A lone tryptophan marked one edge of the site on the Halo transducer protein from Haloplanus, a largely helical surface where acidic side chains bordered hydrophobic patches. An 87-residue helical minibinder was modeled against it. All structures and outcomes were computed rather than measured, so every effect on binding is a prediction.

Target sequence: MASSMHPDRVAAGRLESPKCEPLEGPSMTDDRERDLDVATVRERVDEADVDASDDVLDRLATRVDEADGADATEAFASWYRECRRERRSTAEDVEAAATRFRDLLAGVDPADREHNQVRARIDEYESQFEAFRAELSTAADRLDATSREPGSAVNLYTGAERLVACERAVHEVAHGLHHVEGGLDEFESWLHDPEARFDAFREELGGFERYLDNTAGLLDRIEAGDGDDDRAFDRWLAAYHLQRVMGVILDELRADVDELEAWLGRREGAYDDELSSLRDRVTGLSERHATCSRRLDATAEAIDGFEESWNEVTASVESFESTLESLDPPVDWAAVESLVDEQFDELSIEVR

Starting binder sequence: MDKELKEYYIEQLKEIKKKSHRYKASRRIRLVFLVVAFMIITSDVDAKRLFDLQFEFLEKIIENNATNNYEVNKILDEFIEKLAEEI

Structure prediction before any mutation:
Amino acid sequence: MASSMHPDRVAAGRLESPKCEPLEGPSMTDDRERDLDVATVRERVDEADVDASDDVLDRLATRVDEADGADATEAFASWYRECRRERRSTAEDVEAAATRFRDLLAGVDPADREHNQVRARIDEYESQFEAFRAELSTAADRLDATSREPGSAVNLYTGAERLVACERAVHEVAHGLHHVEGGLDEFESWLHDPEARFDAFREELGGFERYLDNTAGLLDRIEAGDGDDDRAFDRWLAAYHLQRVMGVILDELRADVDELEAWLGRREGAYDDELSSLRDRVTGLSERHATCSRRLDATAEAIDGFEESWNEVTASVESFESTLESLDPPVDWAAVESLVDEQFDELSIEVR
Amino acid sequence: MDKELKEYYIEQLKEIKKKSHRYKASRRIRLVFLVVAFMIITSDVDAKRLFDLQFEFLEKIIENNATNNYEVNKILDEFIEKLAEEI
Repeated sequence: MASSMHPDRVAAGRLESPKCEPLEGPSMTDDRERDLDVATVRERVDEADVDASDDVLDRLATRVDEADGADATEAFASWYRECRRERRSTAEDVEAAATRFRDLLAGVDPADREHNQVRARIDEYESQFEAFRAELSTAADRLDATSREPGSAVNLYTGAERLVACERAVHEVAHGLHHVEGGLDEFESWLHDPEARFDAFREELGGFERYLDNTAGLLDRIEAGDGDDDRAFDRWLAAYHLQRVMGVILDELRADVDELEAWLGRREGAYDDELSSLRDRVTGLSERHATCSRRLDATAEAIDGFEESWNEVTASVESFESTLESLDPPVDWAAVESLVDEQFDELSIEVR
Repeated sequence: MDKELKEYYIEQLKEIKKKSHRYKASRRIRLVFLVVAFMIITSDVDAKRLFDLQFEFLEKIIENNATNNYEVNKILDEFIEKLAEEI
């Protein structure tokens, strides 16, 4: 014998079918549960004391309904194959977008690609593609660890949990990819058209001006004597945080103008008037911000109990500000973790 | 918080997400802080609750090492969902 030494017998491989199913044929029973419906799955999961998600069970019910007479195991197997197909299709879309991105970069002067603003956007896109790939790889690993044909109601439920998680991950990547794809035309325009660079920056400055307008209105209300309100300190503190965050963003905007100027300096002085206009706007915004900060400081005198309230939150405020400032790359995550841990300990202290 | 005012701020957070291709992730995190500060100042919602949500958002950014816009937006989506539950 030997003829089939059996390609089948060795491949049947002892054969995770270590028993011939026909040998158990009279009972017609293997160890798998038969004729499962979602109600039975819910009962078995409840009996097993598993903390089941209603959303997962609802998704399974929907899949069984769509399978038109298939039991839950057959519906699950179909669902599993769909998850694998969708993950693979999304992975192909990610690589197509990455290729489009690289083709865009191939058309850019190498000297321009090394400029700080261009380098930062390139690094941003590359980091996002890496994140897409990592999540899709995790989804693939999750699918590989999931049996397509679970042998019990509980295993079918835990498999369904994994399929829901995979669908969510694939869907999130697809959504993030659409944002990247939608931005690539703008990125190409920004790379090649100085007017597109100015328009992008003007839009950001307009948004910041609106934030300052809103802040001035809030200060008008704080100054008008709402300080008698029990909430006066809380409003003041929020305005203080607002002013601190706006100050950091202003510093970034000033640096951005400097970098835009350095980038455009190789292109002739046709844009000197536009650059001067941007600098004047940033300077004006900085002056308005400083005025708002001084107004805010002055209102502290009108708030009952200010010093006591401030002393209760000072460490938390300082930790927040340090964390906010340390978000710029390269991030010292060890230092940031330390600051967050300090705030977490302080949050256990009752603050009114 | 007035339901219309909450919806306005939710929409502002969605706009920050929608324009992700224009900003560094750190800029987007700072813009989220601006919106939260405006919410605290303009609403009757417990300021401590909103501050706690903002702190949780920052903790997730740090825990996940979320330094690109995709990773920040995922955490921002969770933050927006939690904020909407306060309505």

Each variant was built on, and compared with, the best design at that point, called the reference. All substitutions were in the binder.

With A37F, the binder was predicted to bind much less strongly. Ala37, in helix 2, had rested against target Leu242, and the variant could not be placed reliably. A phenyl ring probably needed more room than this methyl group occupied.

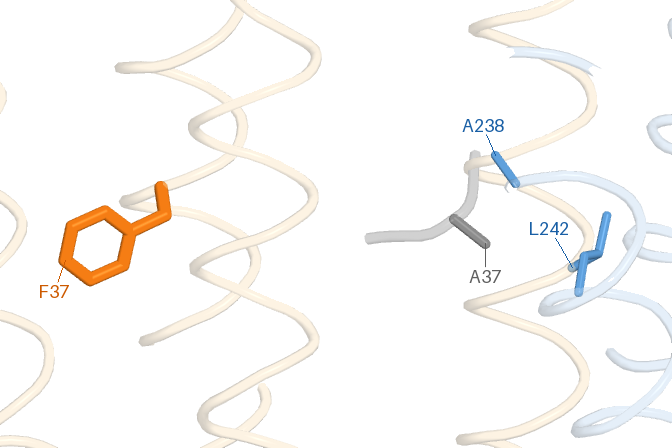
A37F, laid onto the earlier pose, near target Ala238 and Leu242, with the old side chain gray, the new one orange and target residues blue. Each close-up shows one of several predicted models, with close polar atoms joined by dashes; the text goes by what most predictions agree on, which may be fewer bonds.

E71D seemed to diminish predicted affinity sharply. Glu71, in helix 4, had lain against target Ala131, and no dependable pose emerged with aspartate. Aspartate is shorter and less favorable in helices, but that modest contact hardly explained so large an effect.

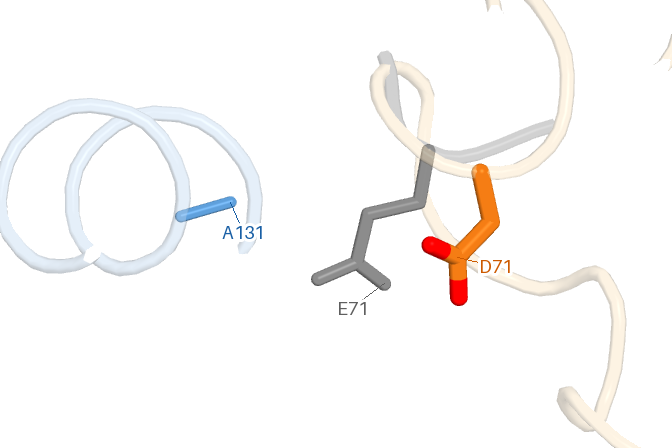
E71D, laid onto the earlier pose, near target Ala131.

For the variant combining E59K, T67K and N69S, predicted affinity rose. In helix 3, Glu59 had only grazed target Phe344, whereas Lys59 lay against both Val340 and Phe344, plausibly through its long aliphatic stem. Lys67, in the following loop, kept the threonine's contact with target Trp333. Ser69, in helix 4, retained hydrogen bonds to target Glu124 without the asparagine's packing. Binder Arg28 gained a salt bridge to Glu124, while binder Tyr23 left target Glu204. The added positive charge may have suited this acidic target, though no substitution could be credited alone. This variant became the reference.

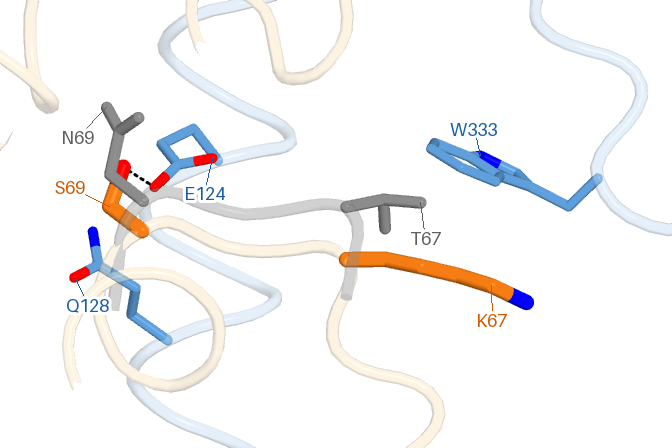
N69S and T67K with target Glu124, Gln128 and Trp333.

When the binder took on H21L, Y23R and N68R, its predicted engagement was severely impaired. His21, in helix 1, had hydrogen-bonded to target Glu186, which leucine's side chain cannot do. Of the loop residues, Tyr23 had only brushed target Glu204, but Asn68 had hydrogen-bonded to Ser127 and nestled against Gln128. Losing these short polar links may have mattered, although the variant gave no trustworthy pose to inspect.

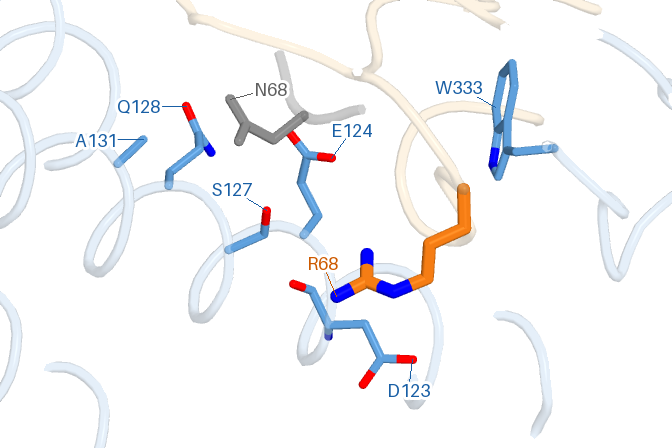
N68R, laid onto the earlier pose, near target Glu124, Ser127, Gln128 and Trp333.

Edited by R22F, S26T and D46E, the binder was expected to bind far more weakly. Arg22, in helix 1, had formed salt bridges with target Glu186 and Glu203; in a shifted pose, Phe22 met Glu124 instead. Position 26, in helix 2, traded packing on target Leu327 for a glancing contact with Glu252. Loop residue Asp46 had sat near the like-charged target Asp234, whereas Glu46 found no steady partner. Removing a cation from between acidic residues was a plausible cause.

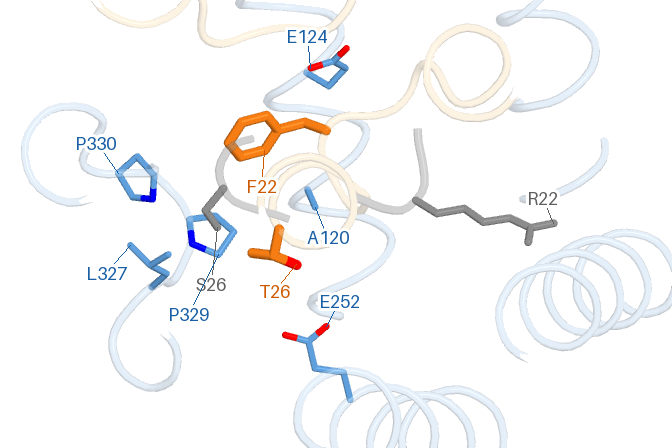
R22F and S26T, with the old binder laid onto the new pose, near target Glu124, Glu252 and Leu327.

K59Q appeared to reduce modeled affinity greatly. Glutamine did not maintain the lysine's contacts with target Val340 and Phe344, and binder Lys67 lost Trp333. Like the original glutamate, it may have offered too little nonpolar length for this patch, although the lost charge could also have contributed.

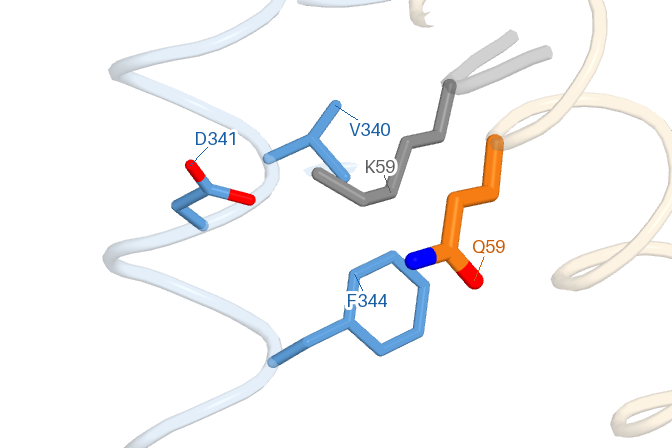
K59Q with target Val340, Asp341 and Phe344.

For the L50V variant, computed affinity fell steeply. Leu50, in helix 3, had leaned on target His241, with which the shorter, β-branched valine made no lasting contact. The pose shifted, and binder Ala37, Phe38 and Ile41 lost target Leu242, Leu218 and Ala238, respectively. Leucine may therefore have helped support the seating of helix 2.

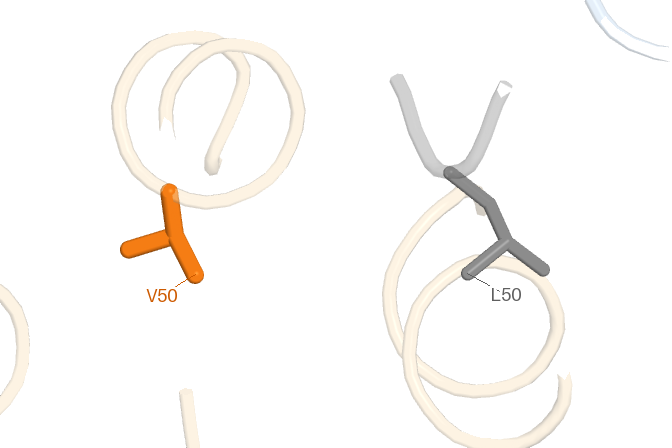
L50V, with the old binder laid onto the new pose and no target residue close enough to be drawn.

With R30S, D52I and F55I, engagement was predicted to be greatly impaired. Arg30, in helix 2, had packed along target Val248, Ile249 and Leu327, paired with Glu252 and Asp328, and hydrogen-bonded to the Leu324 backbone. Serine kept only Ile249. In helix 3, Ile52 reached target Phe344, where aspartate had merely skimmed Leu347. Ile55 contacted Phe320 and Val340, while phenylalanine had covered Ser319, Val340, Gln343 and Leu347. The new hydrophobic contacts apparently could not offset the losses, although the substitutions were not separated.

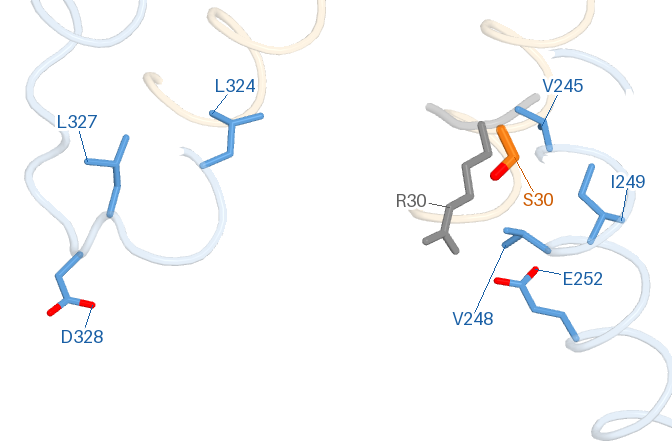
R30S with target Val248, Ile249, Glu252, Leu324, Leu327 and Asp328.

Carrying D44W, the binder was predicted to bind much less tightly. Asp44, in the loop after helix 2, had formed a salt bridge with target Arg231. Tryptophan could not replace that pairing and, in a different pose, only grazed target Phe344 and Val351. The acid may have helped fix the binder's orientation.

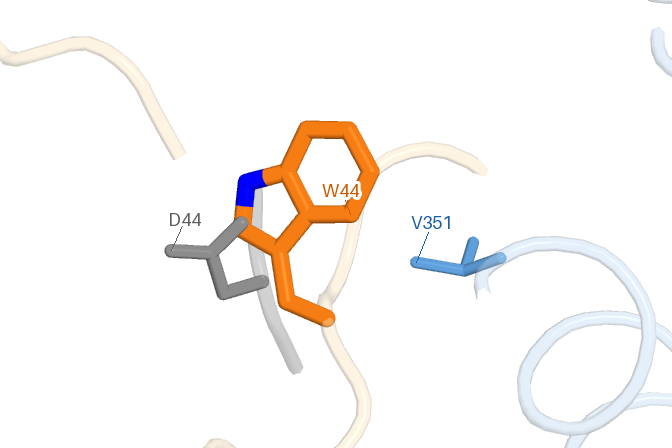
D44W, with the old binder laid onto the new pose, near target Val351.

F55W seemed to cost a great deal of predicted affinity. The indole abandoned the phenylalanine's partners for target Ile349, while binder Ile41 lost target Ala239 and binder Asp44 lost its bridge to Arg231. The larger ring probably fitted this space poorly.

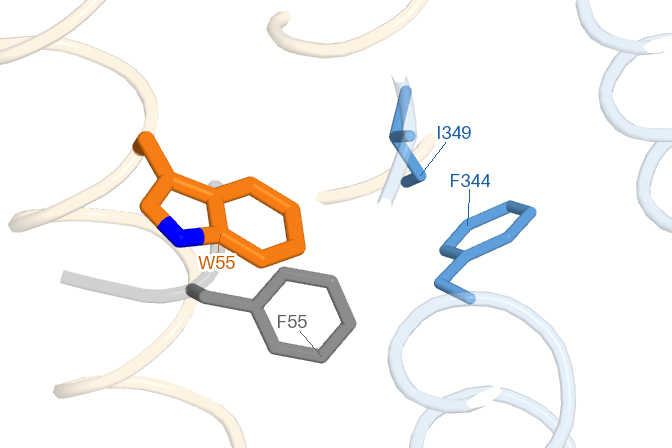
F55W, with the old binder laid onto the new pose, near target Phe344 and Ile349.

For the H21F, R28M and Y70N variant, modeled affinity dropped far below the reference. Phe21 exchanged the hydrogen bond to target Glu186 for packing on Tyr125, and Met28, in helix 2, lost the salt bridge to Glu124. Tyr70, in helix 4, had filled a pocket lined by target Gln128, Ala131, Phe132, Glu172, Val173 and Gly176 and hydrogen-bonded to Glu135. Asparagine touched only Gln128 and Phe132. Any of these losses could have contributed.

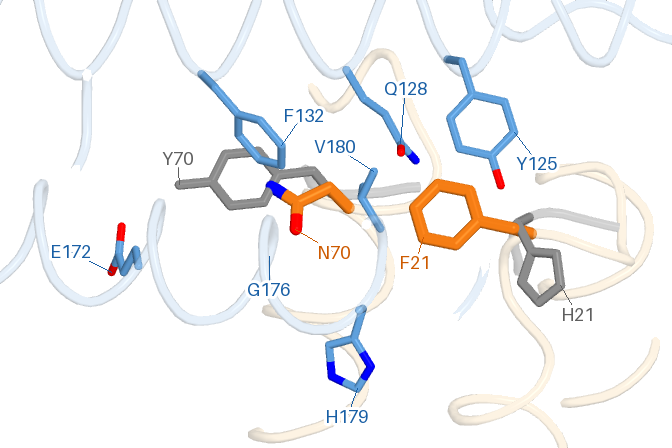
Y70N and H21F with target Tyr125, Gln128, Phe132, Glu172 and Gly176.

Once the binder took on F38Q, its predicted engagement was enhanced. Phe38, in helix 2, had packed against target Tyr211, Asn214, Leu218 and Leu242. Glutamine gave up Leu218 but kept Tyr211 and Leu242 and hydrogen-bonded to Asn214, suggesting that a flexible amide suited this partly polar spot. Binder Tyr8, His21 and Leu31 gained contacts with target Arg210, Tyr125 and Phe208, respectively, although binder Ile62 lost Trp333 and Glu337. This variant became the reference.

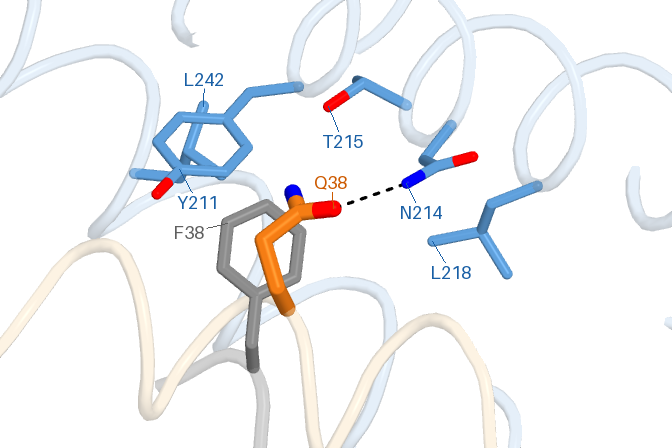
F38Q with target Tyr211, Asn214, Leu218 and Leu242.

With R27L, K59I and N64W, the binder was expected to bind far less strongly. Arg27, in helix 2, had bridged target Glu204 and Glu252; leucine retained only its packing on Ile249. Ile59 contacted target Val340 as well as Phe344, and position 64, in helix 3, had no steady partner before or after. The pose shifted, perhaps because the salt bridges were gone.

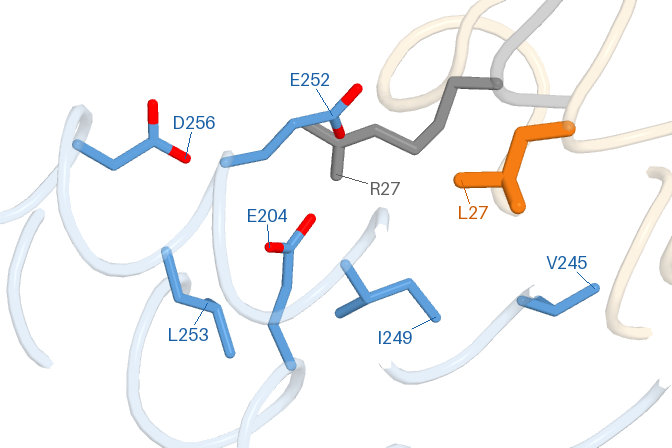
R27L with target Glu204, Ile249, Glu252 and Asp256.

R27N, N64E and Y70R together appeared to lower predicted affinity. Asn27 replaced the arginine's salt bridges with a hydrogen bond to target Glu252, and Glu64 made no stable contact. Arg70 paired with target Glu135 and touched Gln128 and Phe132 but left the rest of the tyrosine's pocket. Binder Arg22 turned from target Glu186 toward Glu204 and Asp256, possibly compensating in part.

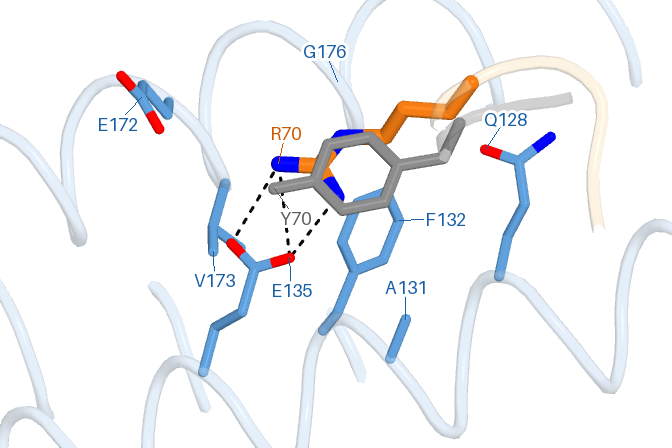
Y70R with target Gln128, Phe132, Glu135, Glu172 and Val173.

For the V35W, Q38Y and N65D variant, computed affinity fell sharply. The binder adopted a different pose. Val35, in helix 2, had just reached target Tyr211, whereas Trp35 lay on His241. Tyr38 met target Val317 instead of the glutamine's partners, and Asp65 lost the loop contact that asparagine had made with Trp333. The added aromatic bulk may have prevented helix 2 from seating as before.

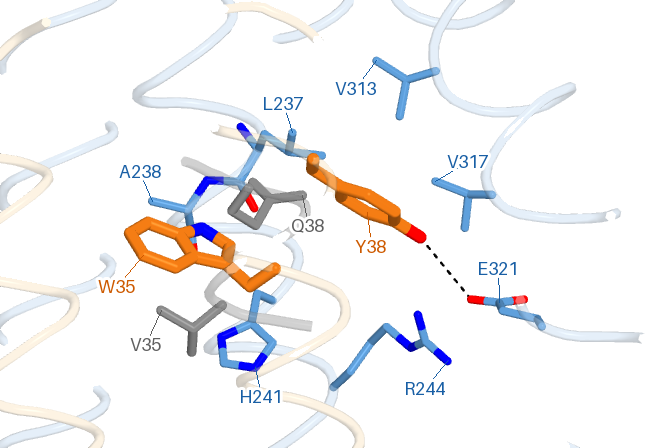
Q38Y and V35W, with the old binder laid onto the new pose, near target His241 and Val317.

The best design overall carried F38Q, E59K, T67K and N69S. It was predicted to bind far better than the starting design, and its interface was modeled with confidence.

Final binder sequence: MDKELKEYYIEQLKEIKKKSHRYKASRRIRLVFLVVAQMIITSDVDAKRLFDLQFEFLKKIIENNAKNSYEVNKILDEFIEKLAEEI

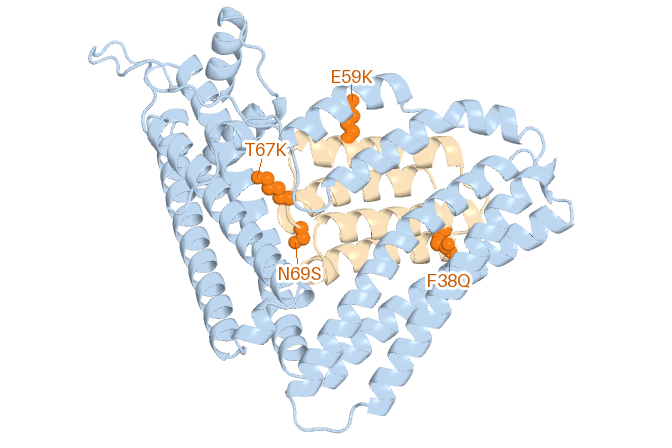
The final complex, with the target pale blue, the binder pale orange and side chains that differ from the start shown as orange spheres.

The predictions favored a binder whose helix 2 laid Phe33, Leu34, a small Ala37 and Ile41 on the hydrophobic surface around target Phe320, Leu242 and Ala238, with Gln38 offering an amide to Asn214. Around this core, binder Arg22, Arg27, Arg28 and Arg30 met target acids, Asp44 met Arg231 and Arg235, and His21 and Asn68 supplied hydrogen bonds. Helix 3 fared best with Leu50, Phe55 and Lys59, while binder Asn65 and Lys67 rested on the target's Trp333. In helix 4, Tyr70 filled the pocket beside target Phe132, though it was only ever replaced alongside other residues. The models disfavored added bulk at binder positions 37 and 55, shorter side chains at 50 and 71, glutamine at 59, and variants that gave up salt bridges for hydrophobic side chains.